# Side-chain changes in a minibinder against a Tn4371-family integration/excision protein

The binder covers an exposed strand of the target and the largely nonpolar faces of the helices beside it, with charged residues around the rim. The target is a Pseudomonadota protein involved in integration and excision of ICE Tn4371-family elements, and the binder is a 64-residue minibinder. All structures here are predicted, and every verdict on binding is computed from them rather than measured.

Target sequence: MSKTSLKIGPLPDKTPQKLTVLIEPSLAAELEDYARVHSQLHGEDAAVPVLVPHMLEAFLASDSGFRKARRSLPDISRSTG

Starting binder: SNVPLHVPVDLDRVKRIIGKDGARDFIEHPEDWVAELRRNGSPVVARLMAAVFREVARELKKRQ

Predicted complex (target, then binder):
Amino acid sequence: MSKTSLKIGPLPDKTPQKLTVLIEPSLAAELEDYARVHSQLHGEDAAVPVLVPHMLEAFLASDSGFRKARRSLPDISRSTG
Amino acid sequence: SNVPLHVPVDLDRVKRIIGKDGARDFIEHPEDWVAELRRNGSPVVARLMAAVFREVARELKKRQ
């Protein structure tokens, strides 16, 4: 962590929920390999569960995820003027 | 035979990002969100995130 604690930085987020996601053993094995390669490339240990919230938020904030969310808005798309 | 993966997810933040109408659509049609992810990700990541999306939708529905 490279944040300075002298400034009152952002307080910790609200307690994150730990979701239990069931995956097939073959996928779990592939993800272990994925994490090994990622750690070798970046020189950091980052297990898959730690990467998931970053992947999730990146997708939801991206043009793809945001575009999908906007298309799903109700037909009451009105401009109140 | 399935393997449990424990993932830290901030559901309030997810709802804030996609909005109330987005959350409803995510709960009702998670397959459409998964299809969008598949277009831009590696197959391994897409398979993982498909399972994550389904569990997130399940939890959002429970918290309504």
């Amino acid at each position: 962590m490279s944040k300075t604690s002298l400034k009152i930085g952002p307080l910790p987020d609200k307690t994150p929920q730990k979701l239990t996601v069931l995956i097939e053993p073959s996928l779990a094995a592939e993800l272990e390999d994925y994490a090994r390669v990622h750690s070798q490339l970046h020189g950091e240990d980052a297990a898959v569960p730690v990467l998931v919230p970053h992947m999730l938020e990146a997708f939801l904030a991206s043009d793809s995820g945001f575009r999908k969310a906007r298309r799903s808005l109700p037909d009451i798309s009105r401009s109140t003027g | 035979s399935n393997v449990p993966l424990h993932v830290p997810v901030d559901l309030d933040r997810v709802k804030r990002i996609i909005g109330k109408d987005g959350a409803r659509d995510f709960i009702e049609h998670p397959e459409d969100w998964v299809a969008e992810l598949r277009r831009n990700g590696s197959p391994v990541v897409a398979r993982l995130m498909a399972a994550v999306f389904r569990e997130v939708a399940r939890e959002l529905k429970k918290r309504q």

Each variant changes the parent, meaning the best binder so far, and is compared with it. Changes carry forward only when a variant becomes the new parent.

1. Binder Val3 pairs its backbone with target Ile23 and touches Pro25 and Ala28, while binder Arg47 lies against target Leu27 and forms salt bridges with Glu24 and Glu30. What would you expect V3F with R47V to do to binding? Weaken it, the prediction says. Phe3 keeps the pairing but leaves target Pro25, and Val47 retains only target Leu27. The lost salt bridges are a plausible cause, though neither change is tested alone.

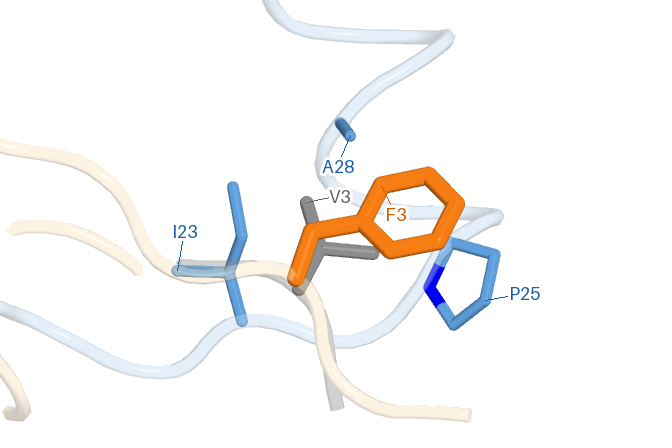
V3F, with the old side chain gray, the new one orange, and target Ile23, Pro25 and Ala28 blue. These views use one predicted model apiece and draw its polar contacts as dashes; the text follows the consensus of the predictions, so the two can differ.

2. Arg13, in the binder's first helix, forms a salt bridge with target Glu57. Will R13K let the binder engage the target more strongly? No, about as strongly in the model. Lysine keeps the positive charge and the bridge, which probably makes the two interchangeable.

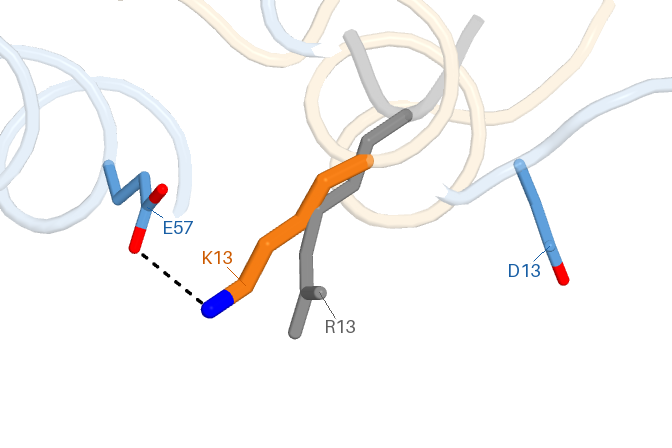
R13K beside target Asp13 and Glu57.

3. Asn2, in the binder's opening loop, touches target Leu22. Is the N2M variant a stronger binder than the parent? No, it is predicted to be equivalent. Methionine also reaches target Ile23 and Glu24, while binder Arg47 loses its bridge to that glutamate, so gain and loss may cancel.

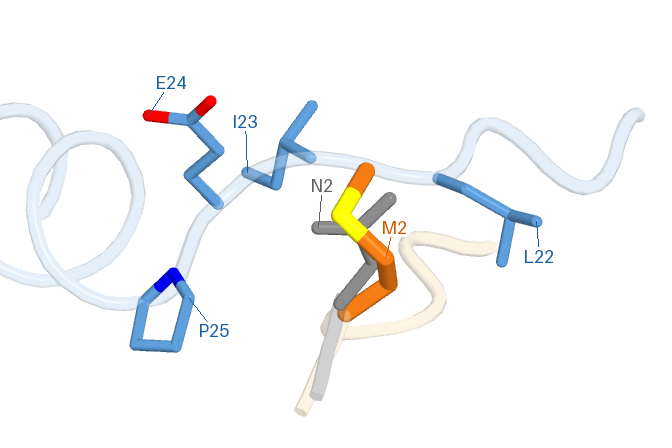
N2M beside target Leu22, Ile23, Glu24 and Pro25.

4. Binder Asp10, in the loop after the strand, has no lasting target contact, and Leu37, in the third helix, rests on target Phe59. How do D10K and L37A alter recognition of the target? Predicted recognition improves, and this variant becomes the parent. Lys10 meets target Pro16, and Ala37 still touches target Phe59. A positive charge may suit the neighbourhood of target Asp13 and Glu57 better than a negative one, but either change could be responsible.

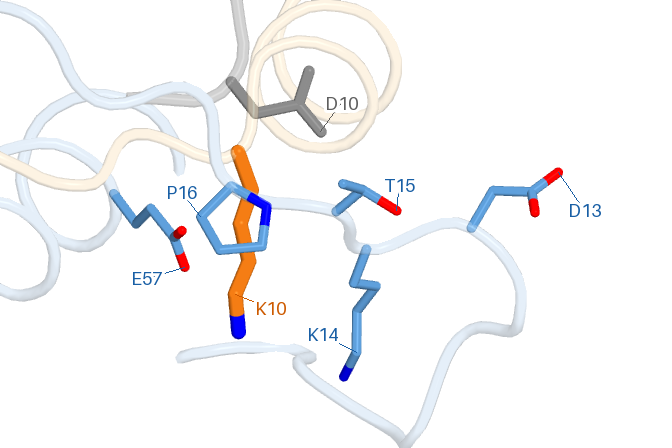
D10K among target Asp13, Lys14, Thr15, Pro16 and Glu57.

5. Ile17, in the binder's first helix, sits against target Glu57, Leu60 and Ala61. In the model, does I17K tighten or loosen the complex? It loosens it. Lys17 keeps only target Leu60, and binder Ile18 loses its contact with that leucine. This patch seems to prefer a branched, nonpolar side chain to a flexible, charged one.

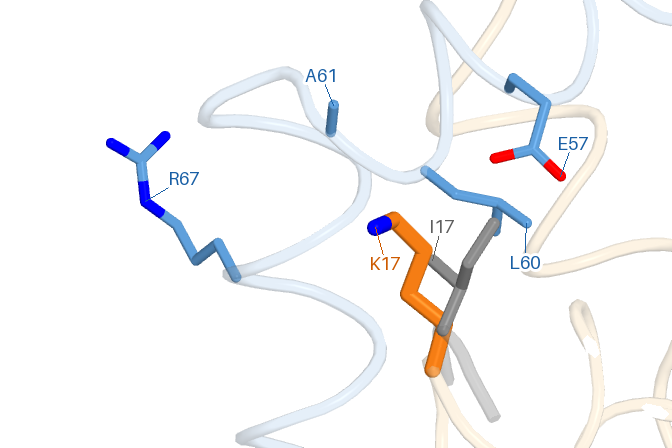
I17K near target Glu57, Leu60, Ala61 and Arg67.

6. Met49, in the binder's fourth helix, contacts target Leu56. What do you expect M49G to do to binding, if anything? Probably weaken it greatly. The model finds no reliable placement for this variant. Glycine removes a hydrophobic side chain and favors helices poorly, so both the interface and the fold may suffer.

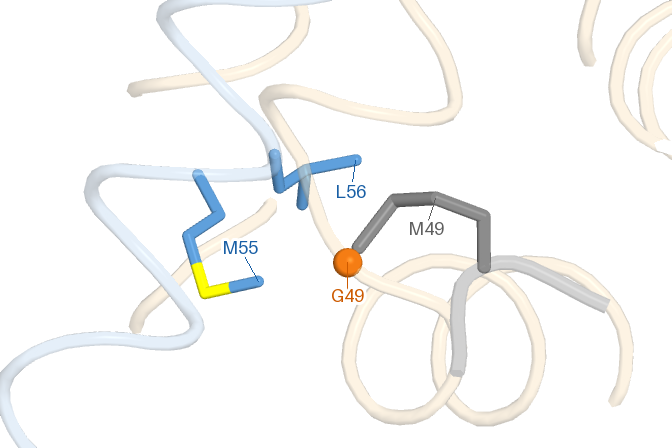
M49G laid onto the parent's pose, with target Met55 and Leu56.

7. Val7, in the binder's strand, pairs its backbone with target Leu19 and touches target Val52 and Pro53. Will V7F make the binder engage more strongly? Yes, more strongly by prediction, and the change is carried forward. Phe7 keeps the pairing and lies against target Leu19, Val21 and Val52. Its ring likely fills the nonpolar space between the target's strand and helix better than valine does.

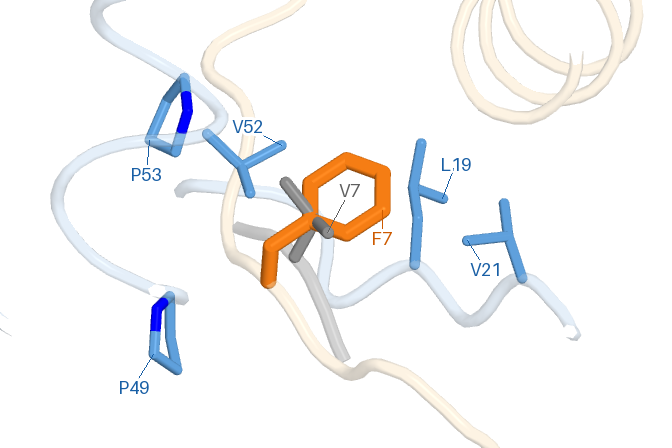
V7F among target Leu19, Val21, Pro49, Val52 and Pro53.

8. The binder's loop residue Lys10 now touches target Asp13 and Pro16. Is the K10F variant a stronger binder than the parent? No, it is predicted to be far weaker. Phe10 contacts target Leu56 instead, and binder Asn2 and Arg63 lose contacts with the target strand. The ring may shift the binder as it seeks nonpolar surface, and it offers no charge to complement target Asp13.

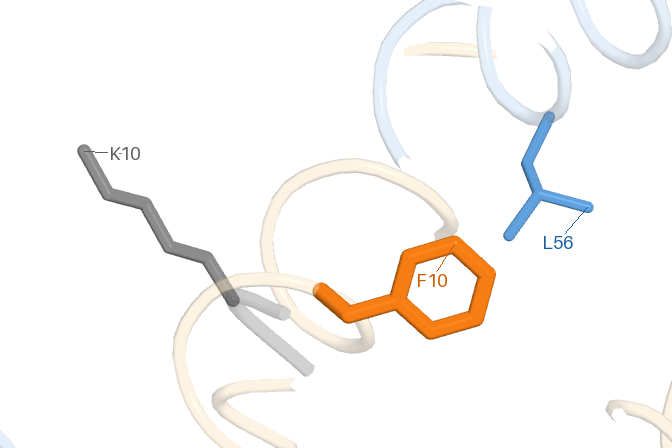
K10F near target Leu56, with the parent laid onto the variant's pose.

9. Binder Phe7 lies against target Leu19, Val21 and Val52, and Trp33, in the binder's third helix, against target Leu60, Phe66 and Arg67. How do F7W and W33N affect recognition? Computed recognition worsens sharply, and no trustworthy pose emerges. Tryptophan may be too large at position 7, or asparagine too small and polar at 33; the pair cannot separate these explanations.

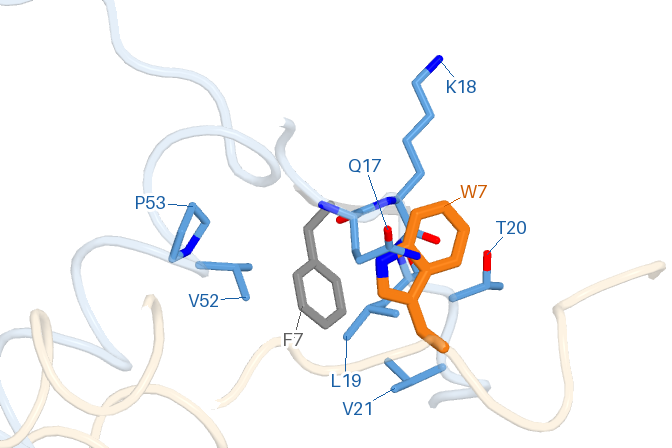
F7W laid onto the parent's pose, with target Gln17 through Val21, Val52 and Pro53.

10. Binder Phe7 and Ile17 cover separate nonpolar patches, around target Leu19 and Leu60 respectively. Do F7D and I17Y together tighten or loosen the modelled complex? They loosen it greatly, leaving the binder's placement uncertain. Burying aspartate among hydrophobic residues is probably costly, and tyrosine may crowd its own site, but the blame cannot be divided.

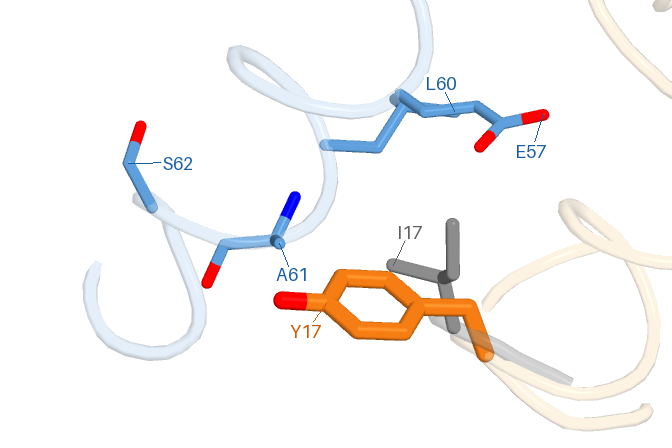
I17Y laid onto the parent's pose, with target Glu57, Leu60, Ala61 and Ser62.

11. Glu59, late in the binder's fourth helix, touches target Leu19. What would you expect of E59W? It probably weakens binding. Trp59 reaches target Gln17 as well as Leu19, but binder Arg63 loses target Gln17 and binder Pro8 loses target Pro53. The bulky ring may disturb more useful packing than it adds.

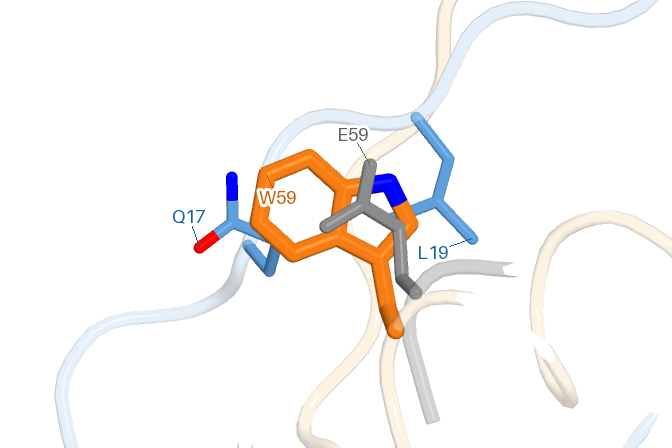
E59W beside target Gln17 and Leu19.

12. Binder Glu55, a turn earlier in that helix, lies across target Leu19 and Val21. Will E55D let the binder hold the target more strongly? No, the predicted hold is about the same. The shorter Asp55 reaches only target Val21, suggesting that the extra length matters little.

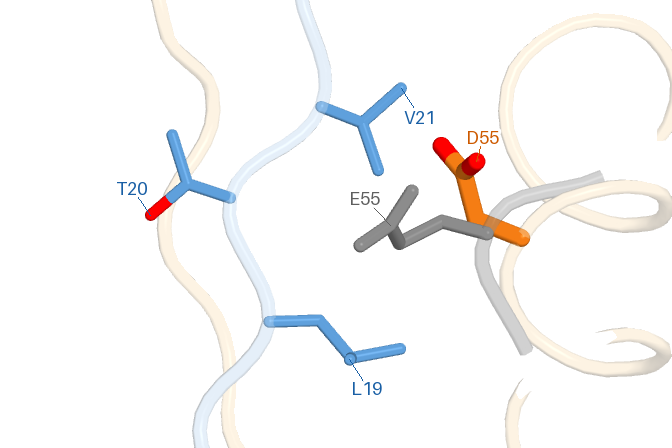
E55D beside target Leu19, Thr20 and Val21.

13. Glu36, in the binder's third helix, touches target Phe59 and Phe66 and sits near the like charge of target Asp63. Binder Val52, in the fourth helix, touches target Leu56. Is the variant with E36F and V52F stronger than the parent? No, far weaker in the model. Phe36 keeps only target Phe66, while Phe52 still meets target Leu56. Any relief of charge repulsion seems outweighed, perhaps because one or both rings fit poorly.

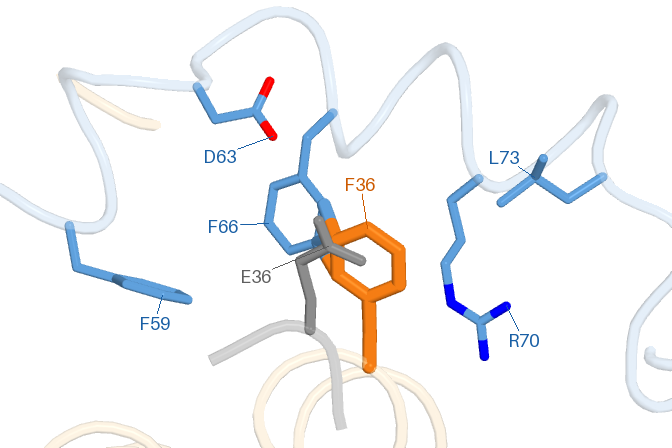
E36F near target Phe59, Asp63, Phe66, Arg70 and Leu73.

14. Leu5, in the binder's strand, pairs its backbone with target Val21 and nestles against Val21, Ile23 and Val48. How does L5F alter recognition? Predicted recognition worsens. Phe5 keeps all these contacts and adds target Pro49 and Val52, although binder Arg63 loses a hydrogen bond to target Gln17. The added contacts do not explain the decline; the ring may overfill the site.

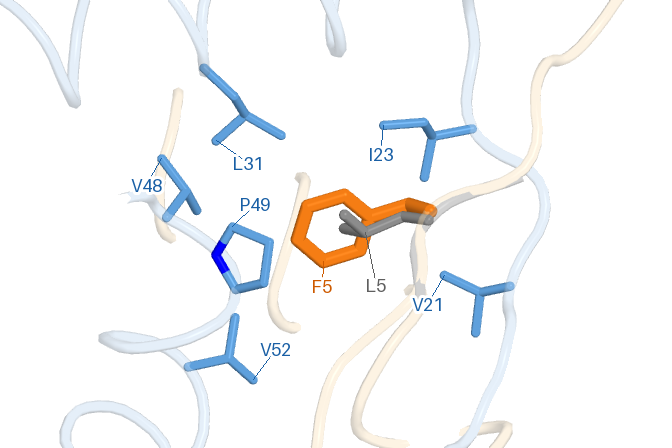
L5F among target Val21, Ile23, Leu31, Val48, Pro49 and Val52.

15. Gly41, in the loop before the binder's fourth helix, makes no consistent contact with the target. Does G41L tighten or loosen the modelled complex? It tightens it, giving a new parent. Leu41 settles against target Phe59, probably extending the hydrophobic cover over that ring.

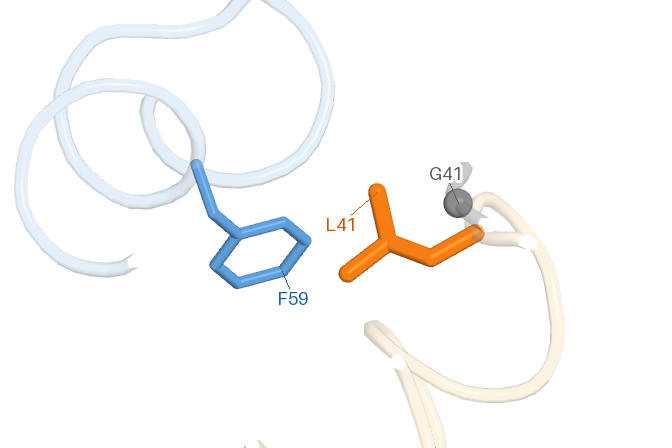
G41L beside target Phe59.

16. Val9 ends the binder's strand, pairing with target Gln17 and touching Leu19 and Leu56. Binder Leu11, in the first helix, also touches target Gln17. What should V9A with L11F do to binding? Probably nothing, by the computed result. Ala9 keeps the pairing but loses target Leu56, while Phe11 adds target Leu19. The changes may offset each other, or each may matter little.

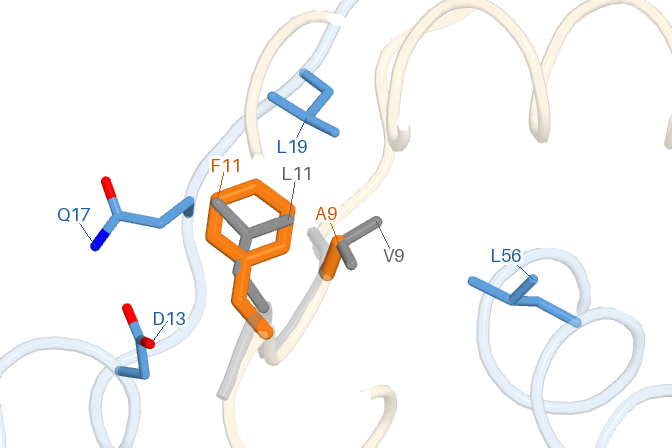
V9A and L11F near target Asp13, Gln17, Leu19 and Leu56.

17. Binder Leu5 still sits against target Val21, Ile23 and Val48. Will L5Y let the binder engage more strongly? No, less strongly in the prediction. Tyr5 keeps the backbone hydrogen bond to target Val21 but loses the packing against it. A large ring with a polar tip appears ill suited to this aliphatic pocket.

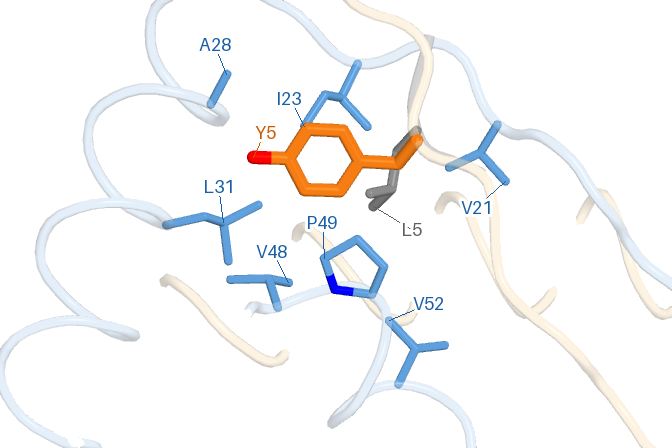
L5Y among target Val21, Ile23, Ala28, Leu31, Val48, Pro49 and Val52.

18. In the parent that now carries Leu41, binder Leu5 has the same contacts as before. Is the L5F variant of this parent a stronger binder? No, it is predicted to be far weaker. Phe5 again adds target Pro49 and Val52, while binder Val9 loses target Leu56 and binder Glu36 loses a salt bridge to target Arg67. Crowding in the pocket may unsettle distant parts of the interface.

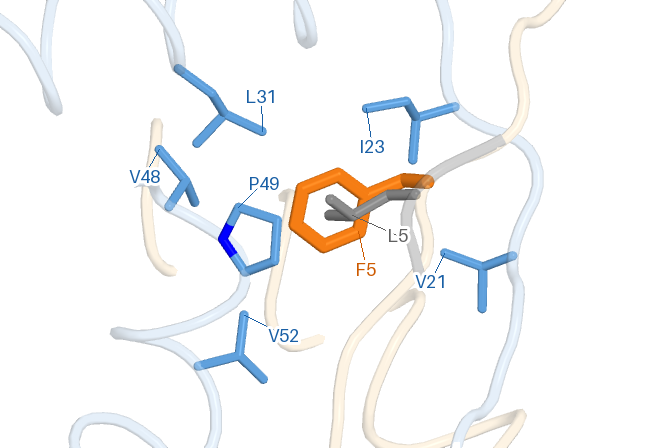
L5F with target Val21, Ile23, Leu31, Val48, Pro49 and Val52.

19. Binder Arg13, in the first helix, forms a salt bridge with target Glu57 and a backbone hydrogen bond with target Asp13. How does R13A alter recognition? Modelled recognition is essentially unchanged. Ala13 only grazes target Glu57, so the bridge seems to contribute little, as is common for charge pairs exposed to water.

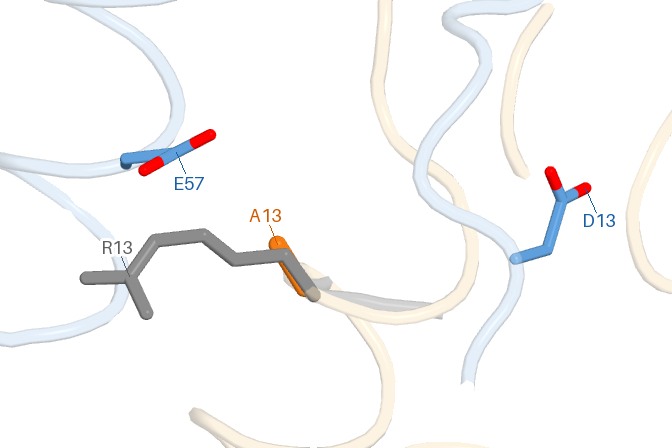
R13A beside target Asp13 and Glu57.

The best design is variant 15, which carries V7F, D10K, L37A and G41L. It is predicted to bind far better than the starting design, and its interface is modelled with confidence.

Its sequence: SNVPLHFPVKLDRVKRIIGKDGARDFIEHPEDWVAEARRNLSPVVARLMAAVFREVARELKKRQ

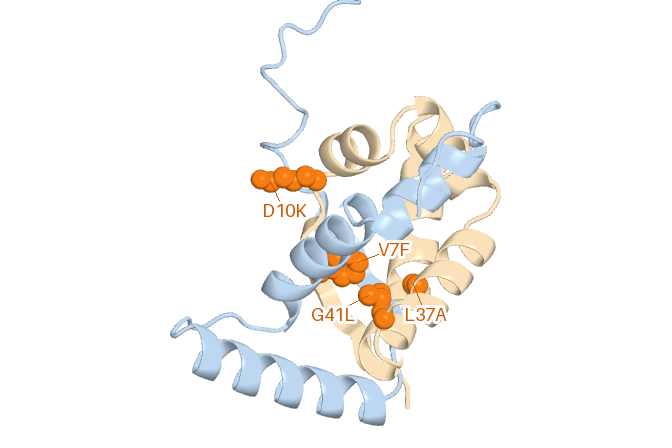
The whole final complex, with the target pale blue, the binder pale orange, and side chains that differ from the start as orange spheres.

The predictions favor a binder whose strand pairs, through positions 3, 5, 7 and 9, with target Ile23, Val21, Leu19 and Gln17. Side-chain size matters site by site: binder position 7 does better with phenylalanine than valine, whereas position 5 does better with leucine than phenylalanine or tyrosine. Over the target's helices, the models favor nonpolar cover, with binder Ile17 on target Leu60, binder Met49 on target Met55 and Leu56, and binder Leu41 on target Phe59.

At binder position 10, lysine is strongly favored over phenylalanine, although its advantage over aspartate is seen only together with L37A. Binder Trp33 and Arg47 look worth keeping, but that evidence also comes from paired changes. Binder positions 2, 13 and 55 tolerate the substitutions tried. The predictions argue against stripping or charging the hydrophobic anchors, and against large rings at binder positions 5, 10 and 59, or at 36 and 52 together, even where a ring touches more of the target.